Binder side chains at the surface of antitoxin YezG

The surface considered here belongs to YezG, an antitoxin from Lactobacillales. It takes in the N-terminal helix, strands near the C-terminus, and the end of another helix with the loop that follows it. Variants of a 63-residue minibinder were each compared with the baseline, meaning the best design so far. All structures and binding effects came from computation rather than measurement.

Target sequence: MLENQLSQLFNDIANNVNRIIPVTWNDLYFNVELKEGDGEVLFYFNTKENPEKYIFSHDIPVIYDIPFSEYMDTFNQLMSISRNILEVLEDNNQPKWYAMVFIVKSRKQLKVEFDYTDWFASSFTSNQRLSFFKYKYLGEEPENNDLLQLFKEMEEYQNKS

Starting binder: MKLKVFSEEPSKVEGPNPPYTLYNWLLEDEEGNIHVGMVPVPKGVDVDDLGLTEEDIKELAMR

Here is the predicted structure of the unmutated complex.
């Protein structure tokens, strides 16, 4: 039962992302953060033609000339699906996650990671958390010692959770 | 509907509170829609020992 519900919800995420990306993508890194009425959904993707370049989800309307309303409807759906994943897991006595990373590599391998760290209770800003995500998942190295120290502090916070 | 199984190796979703792993396979249909087939595997059981065929995986993904 849990596996059937999760399979359908993961299908729904992948297909909504697939629908809004108007080109053939290769790798997809989806991130959602959720706590009660607060949340944010975003993703990065690349193509086989330019695998070194990740395109930010929020740039899609400008890059591909997609109507903003269609884009916003898709992100509202992605947020709703993500909340349903949280609810399904809660109904099955799983702990509450605060972030979920949904990764598809080469359109072949799905990996899902749940983060039980309450980032909303921290002093780390949304921009700092996005930078940390890009560091951990997209391989963006810190440009300076201040950013390196920030990422060490964020890792320590995550490990205490 | 014709499904193509893309993953030769299942990936995992792990929860802390059942003692099993949800293994998953990624499939694509002729229209490019993505489907996921999942199976719960108890701790200590090798997923390969379940004897799942490609058709079993497709059925899991069809719901």
């Amino acid at each position: 039962m849990l596996e059937n519900q999760l399979s359908q919800l993961f299908n729904d995420i992948a297909n909504n992302v697939n629908r809004i990306i108007p080109v053939t993508w290769n790798d997809l890194y989806f991130n959602v953060e959720l706590k009660e009425g607060d949340g944010e959904v975003l993703f990065y993707f690349n193509t086989k033609e330019n695998p070194e370049k990740y395109i930010f989800s929020h740039d899609i309307p400008v890059i591909y000339d997609i109507p903003f309303s269609e884009y916003m409807d898709t992100f509202n759906q992605l947020m709703s699906i993500s909340r349903n994943i949280l609810e399904v897991l809660e109904d099955n006595n799983q702990p509450k996650w605060y972030a979920m990373v949904f990764i598809v590599k080469s359109r072949k391998q799905l990996k899902v990671e749940f983060d039980y760290t309450d980032w909303f209770a921290s002093s780390f800003t949304s921009n700092q958390r996005l930078s940390f995500f890009k560091y951990k998942y997209l391989g963006e190295e810190p440009e300076n010692n201040d950013l390196l120290q920030l990422f060490k502090e964020m890792e320590e916070y995550q490990n205490k959770s | 509907m014709k499904l193509k199984v893309f993953s030769e190796e299942p990936s995992k979703v792990e929860g802390p509170n059942p003692p099993y792993t949800l293994y998953n396979w990624l499939l694509e249909d002729e229209e490019g829609n993505i489907h996921v087939g999942m199976v719960p595997v108890p701790k200590g059981v090798d997923v390969d020992d379940l004897g799942l065929t490609e058709e079993d995986i497709k059925e899991l993904a069809m719901r």

Trial 1 made the change Gly15Leu in the binder's first strand. The starting design could not be placed reliably on the target, so the glycine had no assignable contacts. The variant showed a large gain in predicted affinity and became the baseline. Leu15 lay against target Leu89, Gln94 and Phe114, probably supplying a hydrophobic anchor that glycine could not.

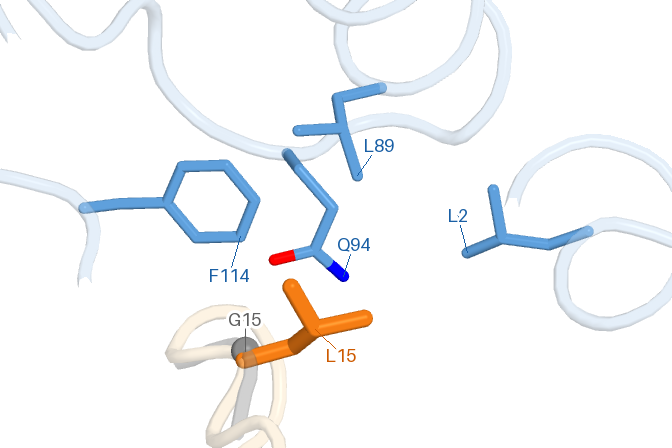
Gly15Leu near target Leu89, Gln94 and Phe114, with the old residue gray, the new one orange and the target's residues blue. The close-ups each come from a single predicted structure, whose polar contacts are dashed; the text goes by what most predictions agree on, which may be fewer bonds.

Trial 2 tested Ile34Thr in the third strand, where isoleucine touched target Ala14 and Trp25 and its backbone hydrogen-bonded to Asn15. The target was predicted to be bound about as well as before, and the baseline stood. Threonine kept the Ala14 and Asn15 contacts but lost Trp25, suggesting that isoleucine drew little from that ring.

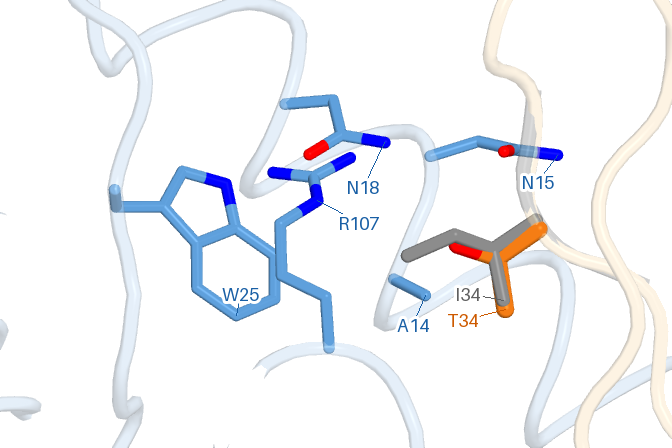
Ile34Thr beside target Ala14, Asn15 and Trp25.

Trial 3 introduced Leu15His at the position facing target Leu89, Gln94 and Phe114. As a result, much of the predicted affinity was lost, and leucine stayed. The binder no longer had a reliable placement, presumably because a polar ring suited this largely hydrophobic patch poorly.

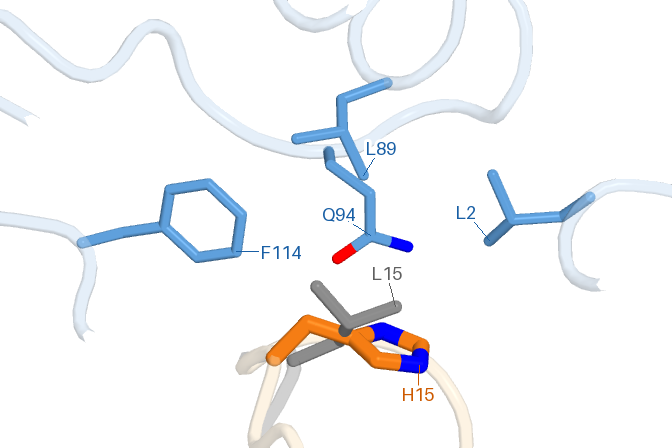
Leu15His beside target Leu89, Gln94 and Phe114.

Trial 4 made Asn24Met in the second strand, where asparagine only grazed target Leu110. The variant showed essentially no change in computed affinity and was set aside. Methionine reached target Phe10, Leu110 and Val112, so added hydrophobic contact was not sufficient for a gain.

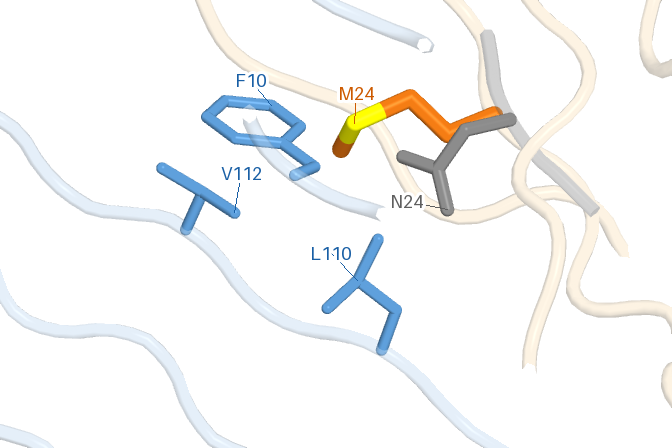
Asn24Met near target Phe10, Leu110 and Val112.

Trial 5 combined Leu26Gln and Ile34Lys. Binder Leu26, in the second strand, had rested on target Val104, Lys108, Gln109 and Leu110, and binder Ile34 on target Ala14 and Trp25. Predicted binding was far worse, and neither change was kept. No dependable pose remained. Polar groups may have been costly against these nonpolar surfaces, though the effects of the changes could not be separated.

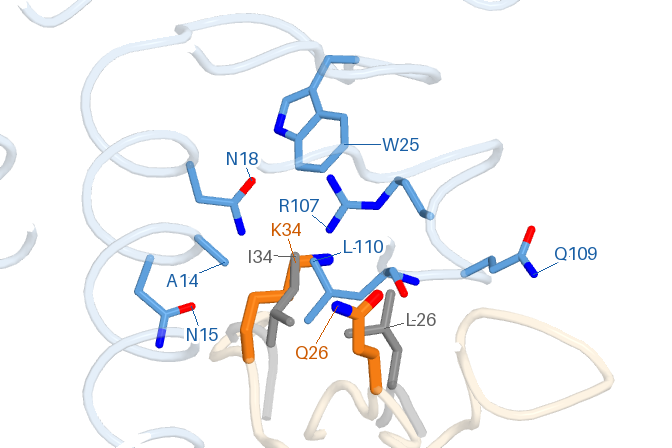
Leu26Gln and Ile34Lys laid onto the earlier design's pose, near target Ala14, Trp25, Gln109 and Leu110.

Trial 6 placed Arg63Asn at the binder's C-terminus, where arginine leaned on target Asn4. Modelled affinity was neither gained nor lost, and arginine stayed. Asparagine scarcely reached Asn4, implying that this contact mattered little.

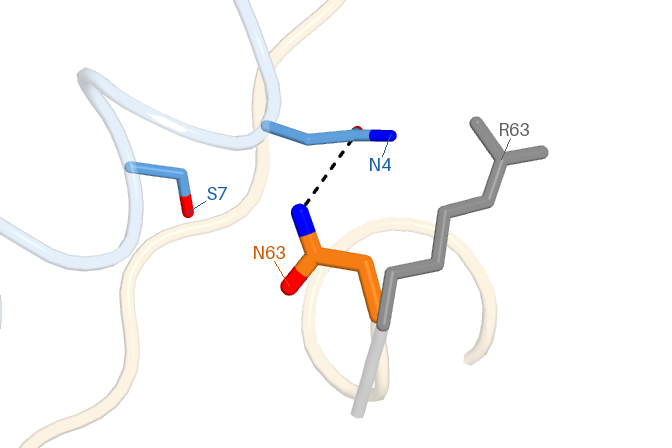
Arg63Asn near target Asn4 and Ser7.

Trial 7 tested Gly37Ile in the third strand, where glycine just brushed target Ser7. The variant showed a large loss in predicted affinity and was dropped. Isoleucine also hardly touched Ser7, while contacts shifted elsewhere, including lost hydrogen bonds to target Asn18 and Asn93. Its bulk may have disturbed the binder's fold or seating.

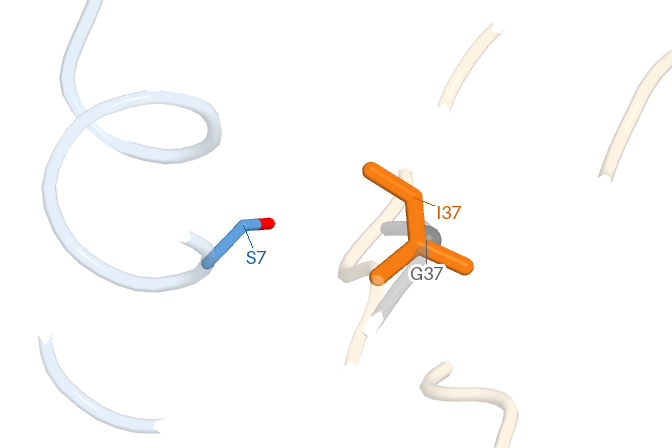
Gly37Ile beside target Ser7.

Trial 8 made Arg63Tyr, again replacing the arginine against target Asn4. The target was expected to be bound about as well as by the baseline, which was retained. Tyrosine touched target Asn4, Ser7 and Gln8 and hydrogen-bonded to Asn11 and the helix backbone, while binder Met38 lost target Glu3. Exposed bonds at a chain end may offer little advantage over bonds to water.

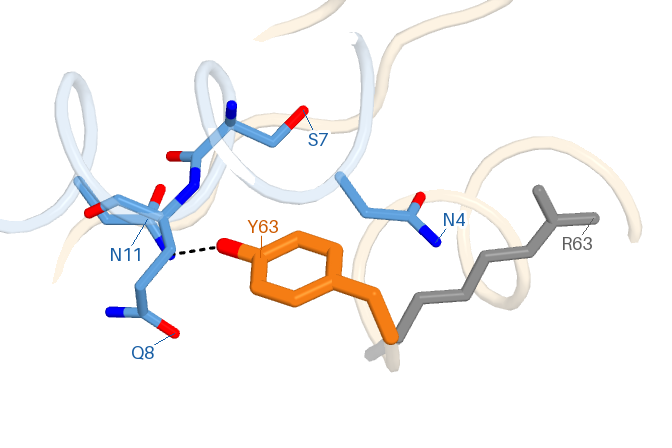
Arg63Tyr near target Asn4, Ser7, Gln8 and Asn11.

Trial 9 introduced Val13Ala in the first strand, where valine sat on target Val112 and Phe114. Predicted affinity fell sharply, so valine stayed. Alanine still met Val112 but no longer reached Phe114, probably leaving a gap in the hydrophobic packing.

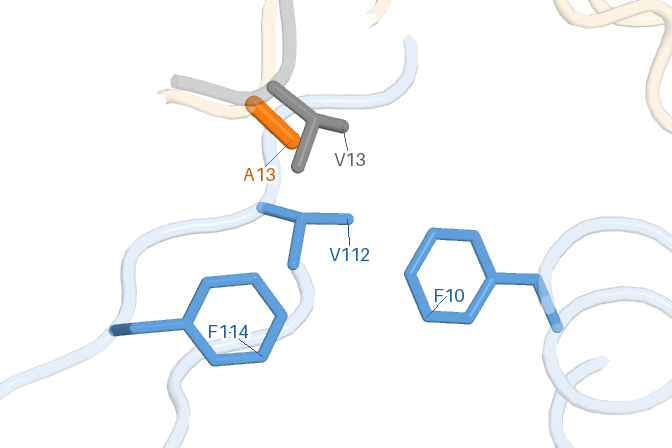
Val13Ala near target Phe10, Val112 and Phe114.

Trial 10 made Phe6Leu in a binder loop, where phenylalanine lay against target Lys108. The variant showed a large gain in computed affinity and became the baseline. Leucine kept that contact, and the backbone of binder Glu9 gained a hydrogen bond to target Gln109, although binder Gly32 lost its bond to target Asn18. The smaller side chain may have let the loop settle along the target strand.

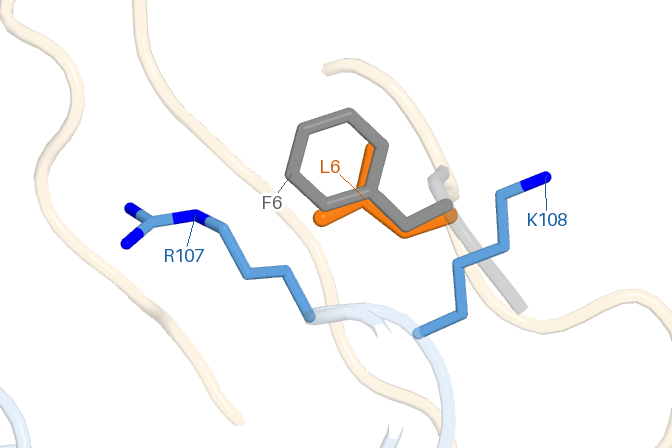
Phe6Leu beside target Arg107 and Lys108.

Trial 11 paired the loop changes Leu6Asp and Asn17Thr. Leucine had touched target Lys108, and asparagine had hydrogen-bonded to target Asn93 and Gln94. Following these changes, predicted binding was far worse, and both were discarded. Aspartate still touched Lys108, but binder Ser7 lost a hydrogen bond to that residue's backbone, and threonine kept only the backbone bond to Gln94. Either disturbed loop could have been responsible.

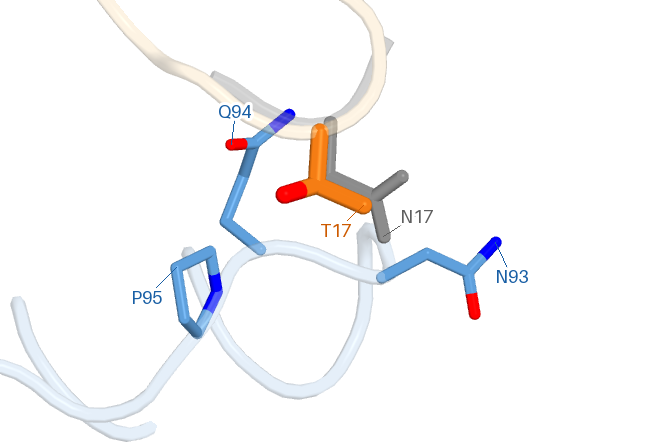
Asn17Thr near target Asn93, Gln94 and Pro95.

Trial 12 tested Glu28Phe in the second strand, where glutamate made only glancing contact with target Arg107. Much of the modelled affinity was lost, and glutamate stayed. Phenylalanine packed against Arg107, so the contacts did not explain the loss. Removing a negative charge near the arginine was one possible cause.

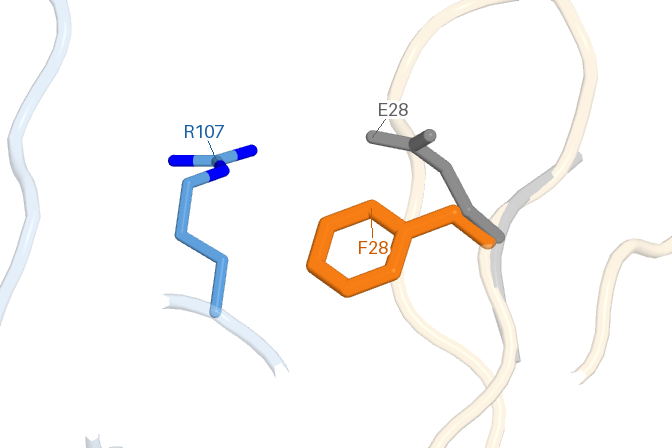
Glu28Phe beside target Arg107.

Trial 13 made Val36Tyr in the third strand, where valine touched target Ser7 and Leu110 and its backbone bonded to Asn11. The variant showed a large loss in predicted affinity and was rejected. Tyrosine reached further, to target Phe10, Ala14 and Phe102, but binder Ser7 and Glu9 lost hydrogen bonds to target Lys108 and Gln109. The large ring probably pushed the partners out of alignment.

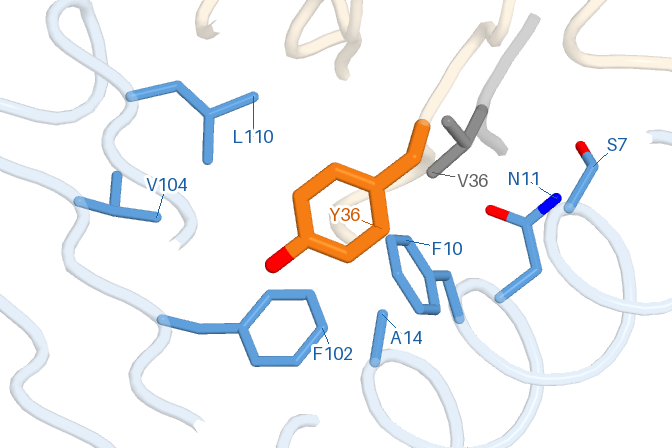
Val36Tyr among target Phe10, Asn11, Ala14, Phe102 and Leu110.

Trial 14 combined Tyr20Ile and Ile34Phe. The tyrosine, in the second strand, had skimmed target Leu2 and Gln94, while the isoleucine had rested on target Ala14 and Trp25. The target was predicted to be bound better, and both changes entered the baseline. Ile20 remained peripheral, whereas Phe34 added target Asn18 to the existing contacts. Binder Pro18 engaged target Asn93 and Gln94, while binder Asn17 and Leu26 gave up some contacts. Fuller coverage of the helix or a reseated loop may have helped, but neither change was tested alone.

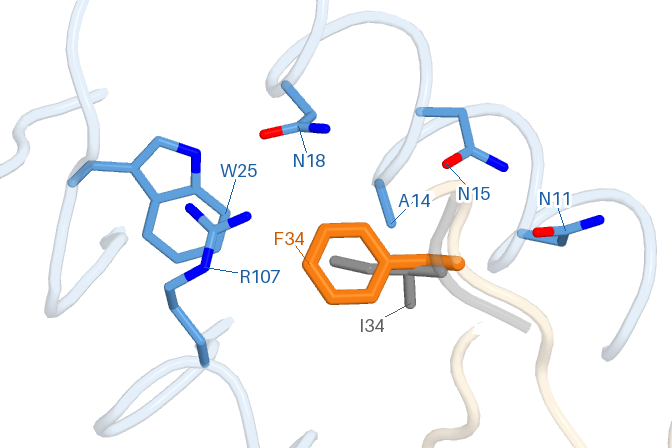
Ile34Phe near target Ala14, Asn15, Asn18 and Trp25.

Trial 15 introduced Pro18Ser in a loop, where proline touched target Asn93 and its backbone bonded to Gln94. Computed affinity was about unchanged, and proline stayed. Serine only grazed Gln94, and binder Leu15 lost target Leu89 and Phe114. New contacts, from binder Asn17 to target Asn93 and binder Leu22 to target Leu2, may have compensated.

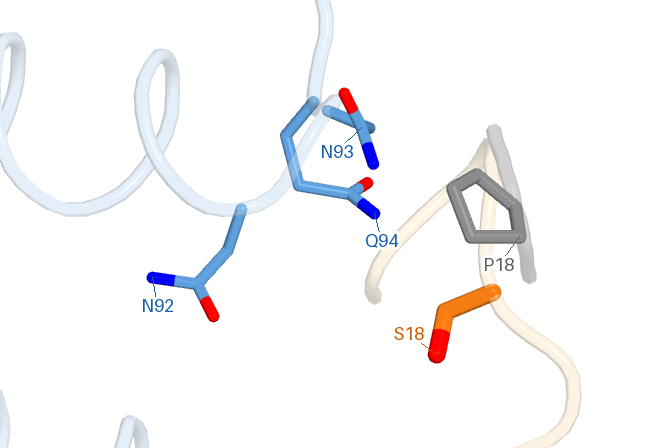
Pro18Ser near target Asn92, Asn93 and Gln94.

Trial 16 made Leu6His, replacing the leucine against target Lys108. The variant showed a loss in predicted affinity and was not kept. Histidine held the Lys108 contact, but binder Ser7 lost a hydrogen bond to that residue's backbone. A poorer loop fit may have outweighed gains elsewhere, including a salt bridge from binder Glu28 to target Arg107.

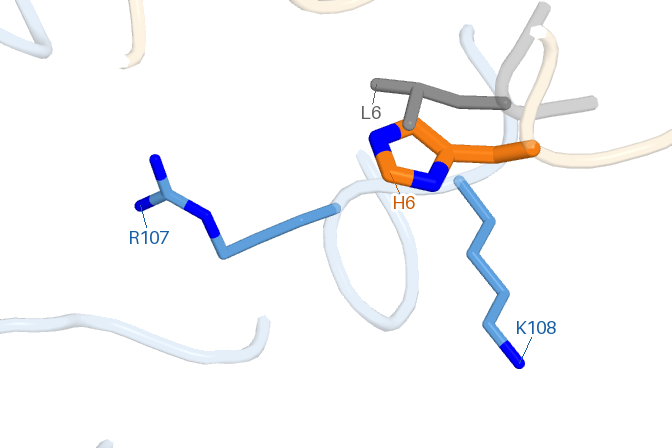
Leu6His beside target Arg107 and Lys108.

The best design overall was that of trial 14, carrying Phe6Leu, Gly15Leu, Tyr20Ile and Ile34Phe. It had a confidently modelled interface and was predicted to bind far better than the start.

Final binder: MKLKVLSEEPSKVELPNPPITLYNWLLEDEEGNFHVGMVPVPKGVDVDDLGLTEEDIKELAMR

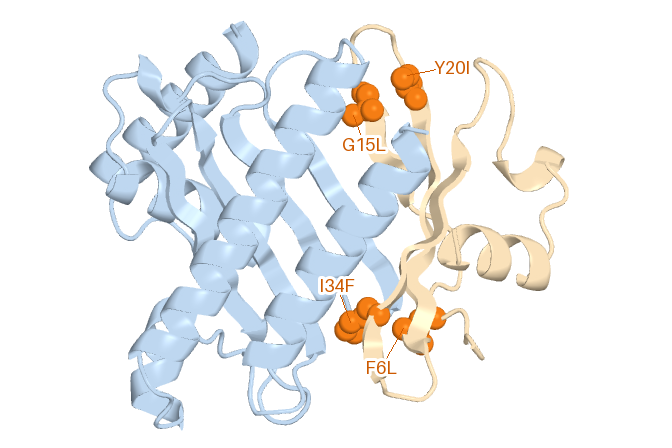
The final complex, with the target pale blue, the binder pale orange and the side chains that differ from the start as orange spheres.

Taken together, the predictions favored aliphatic side chains on the surface around target Phe114, with leucine at binder position 15 and valine at 13. Against target Lys108, they preferred leucine at binder position 6 to phenylalanine or histidine, with the adjoining loop hydrogen-bonded to the target strand. Along the target's N-terminal helix, the favored design laid the hydrophobic side chains of Phe34, Val36 and Met38, although Phe34 was tested only with Ile20 and Met38 was never varied.

The changes to avoid in the binder, according to the predictions, were glycine or histidine at 15, alanine at 13, added bulk at 36 or 37, phenylalanine in place of Glu28, and the paired polar substitutions at 26 and 34 or at 6 and 17. Extra contacts from positions 24 and 63 brought no predicted benefit. What the models favored was a hydrophobic side chain sized to each anchoring site, leaving the neighboring backbone hydrogen bonds in place.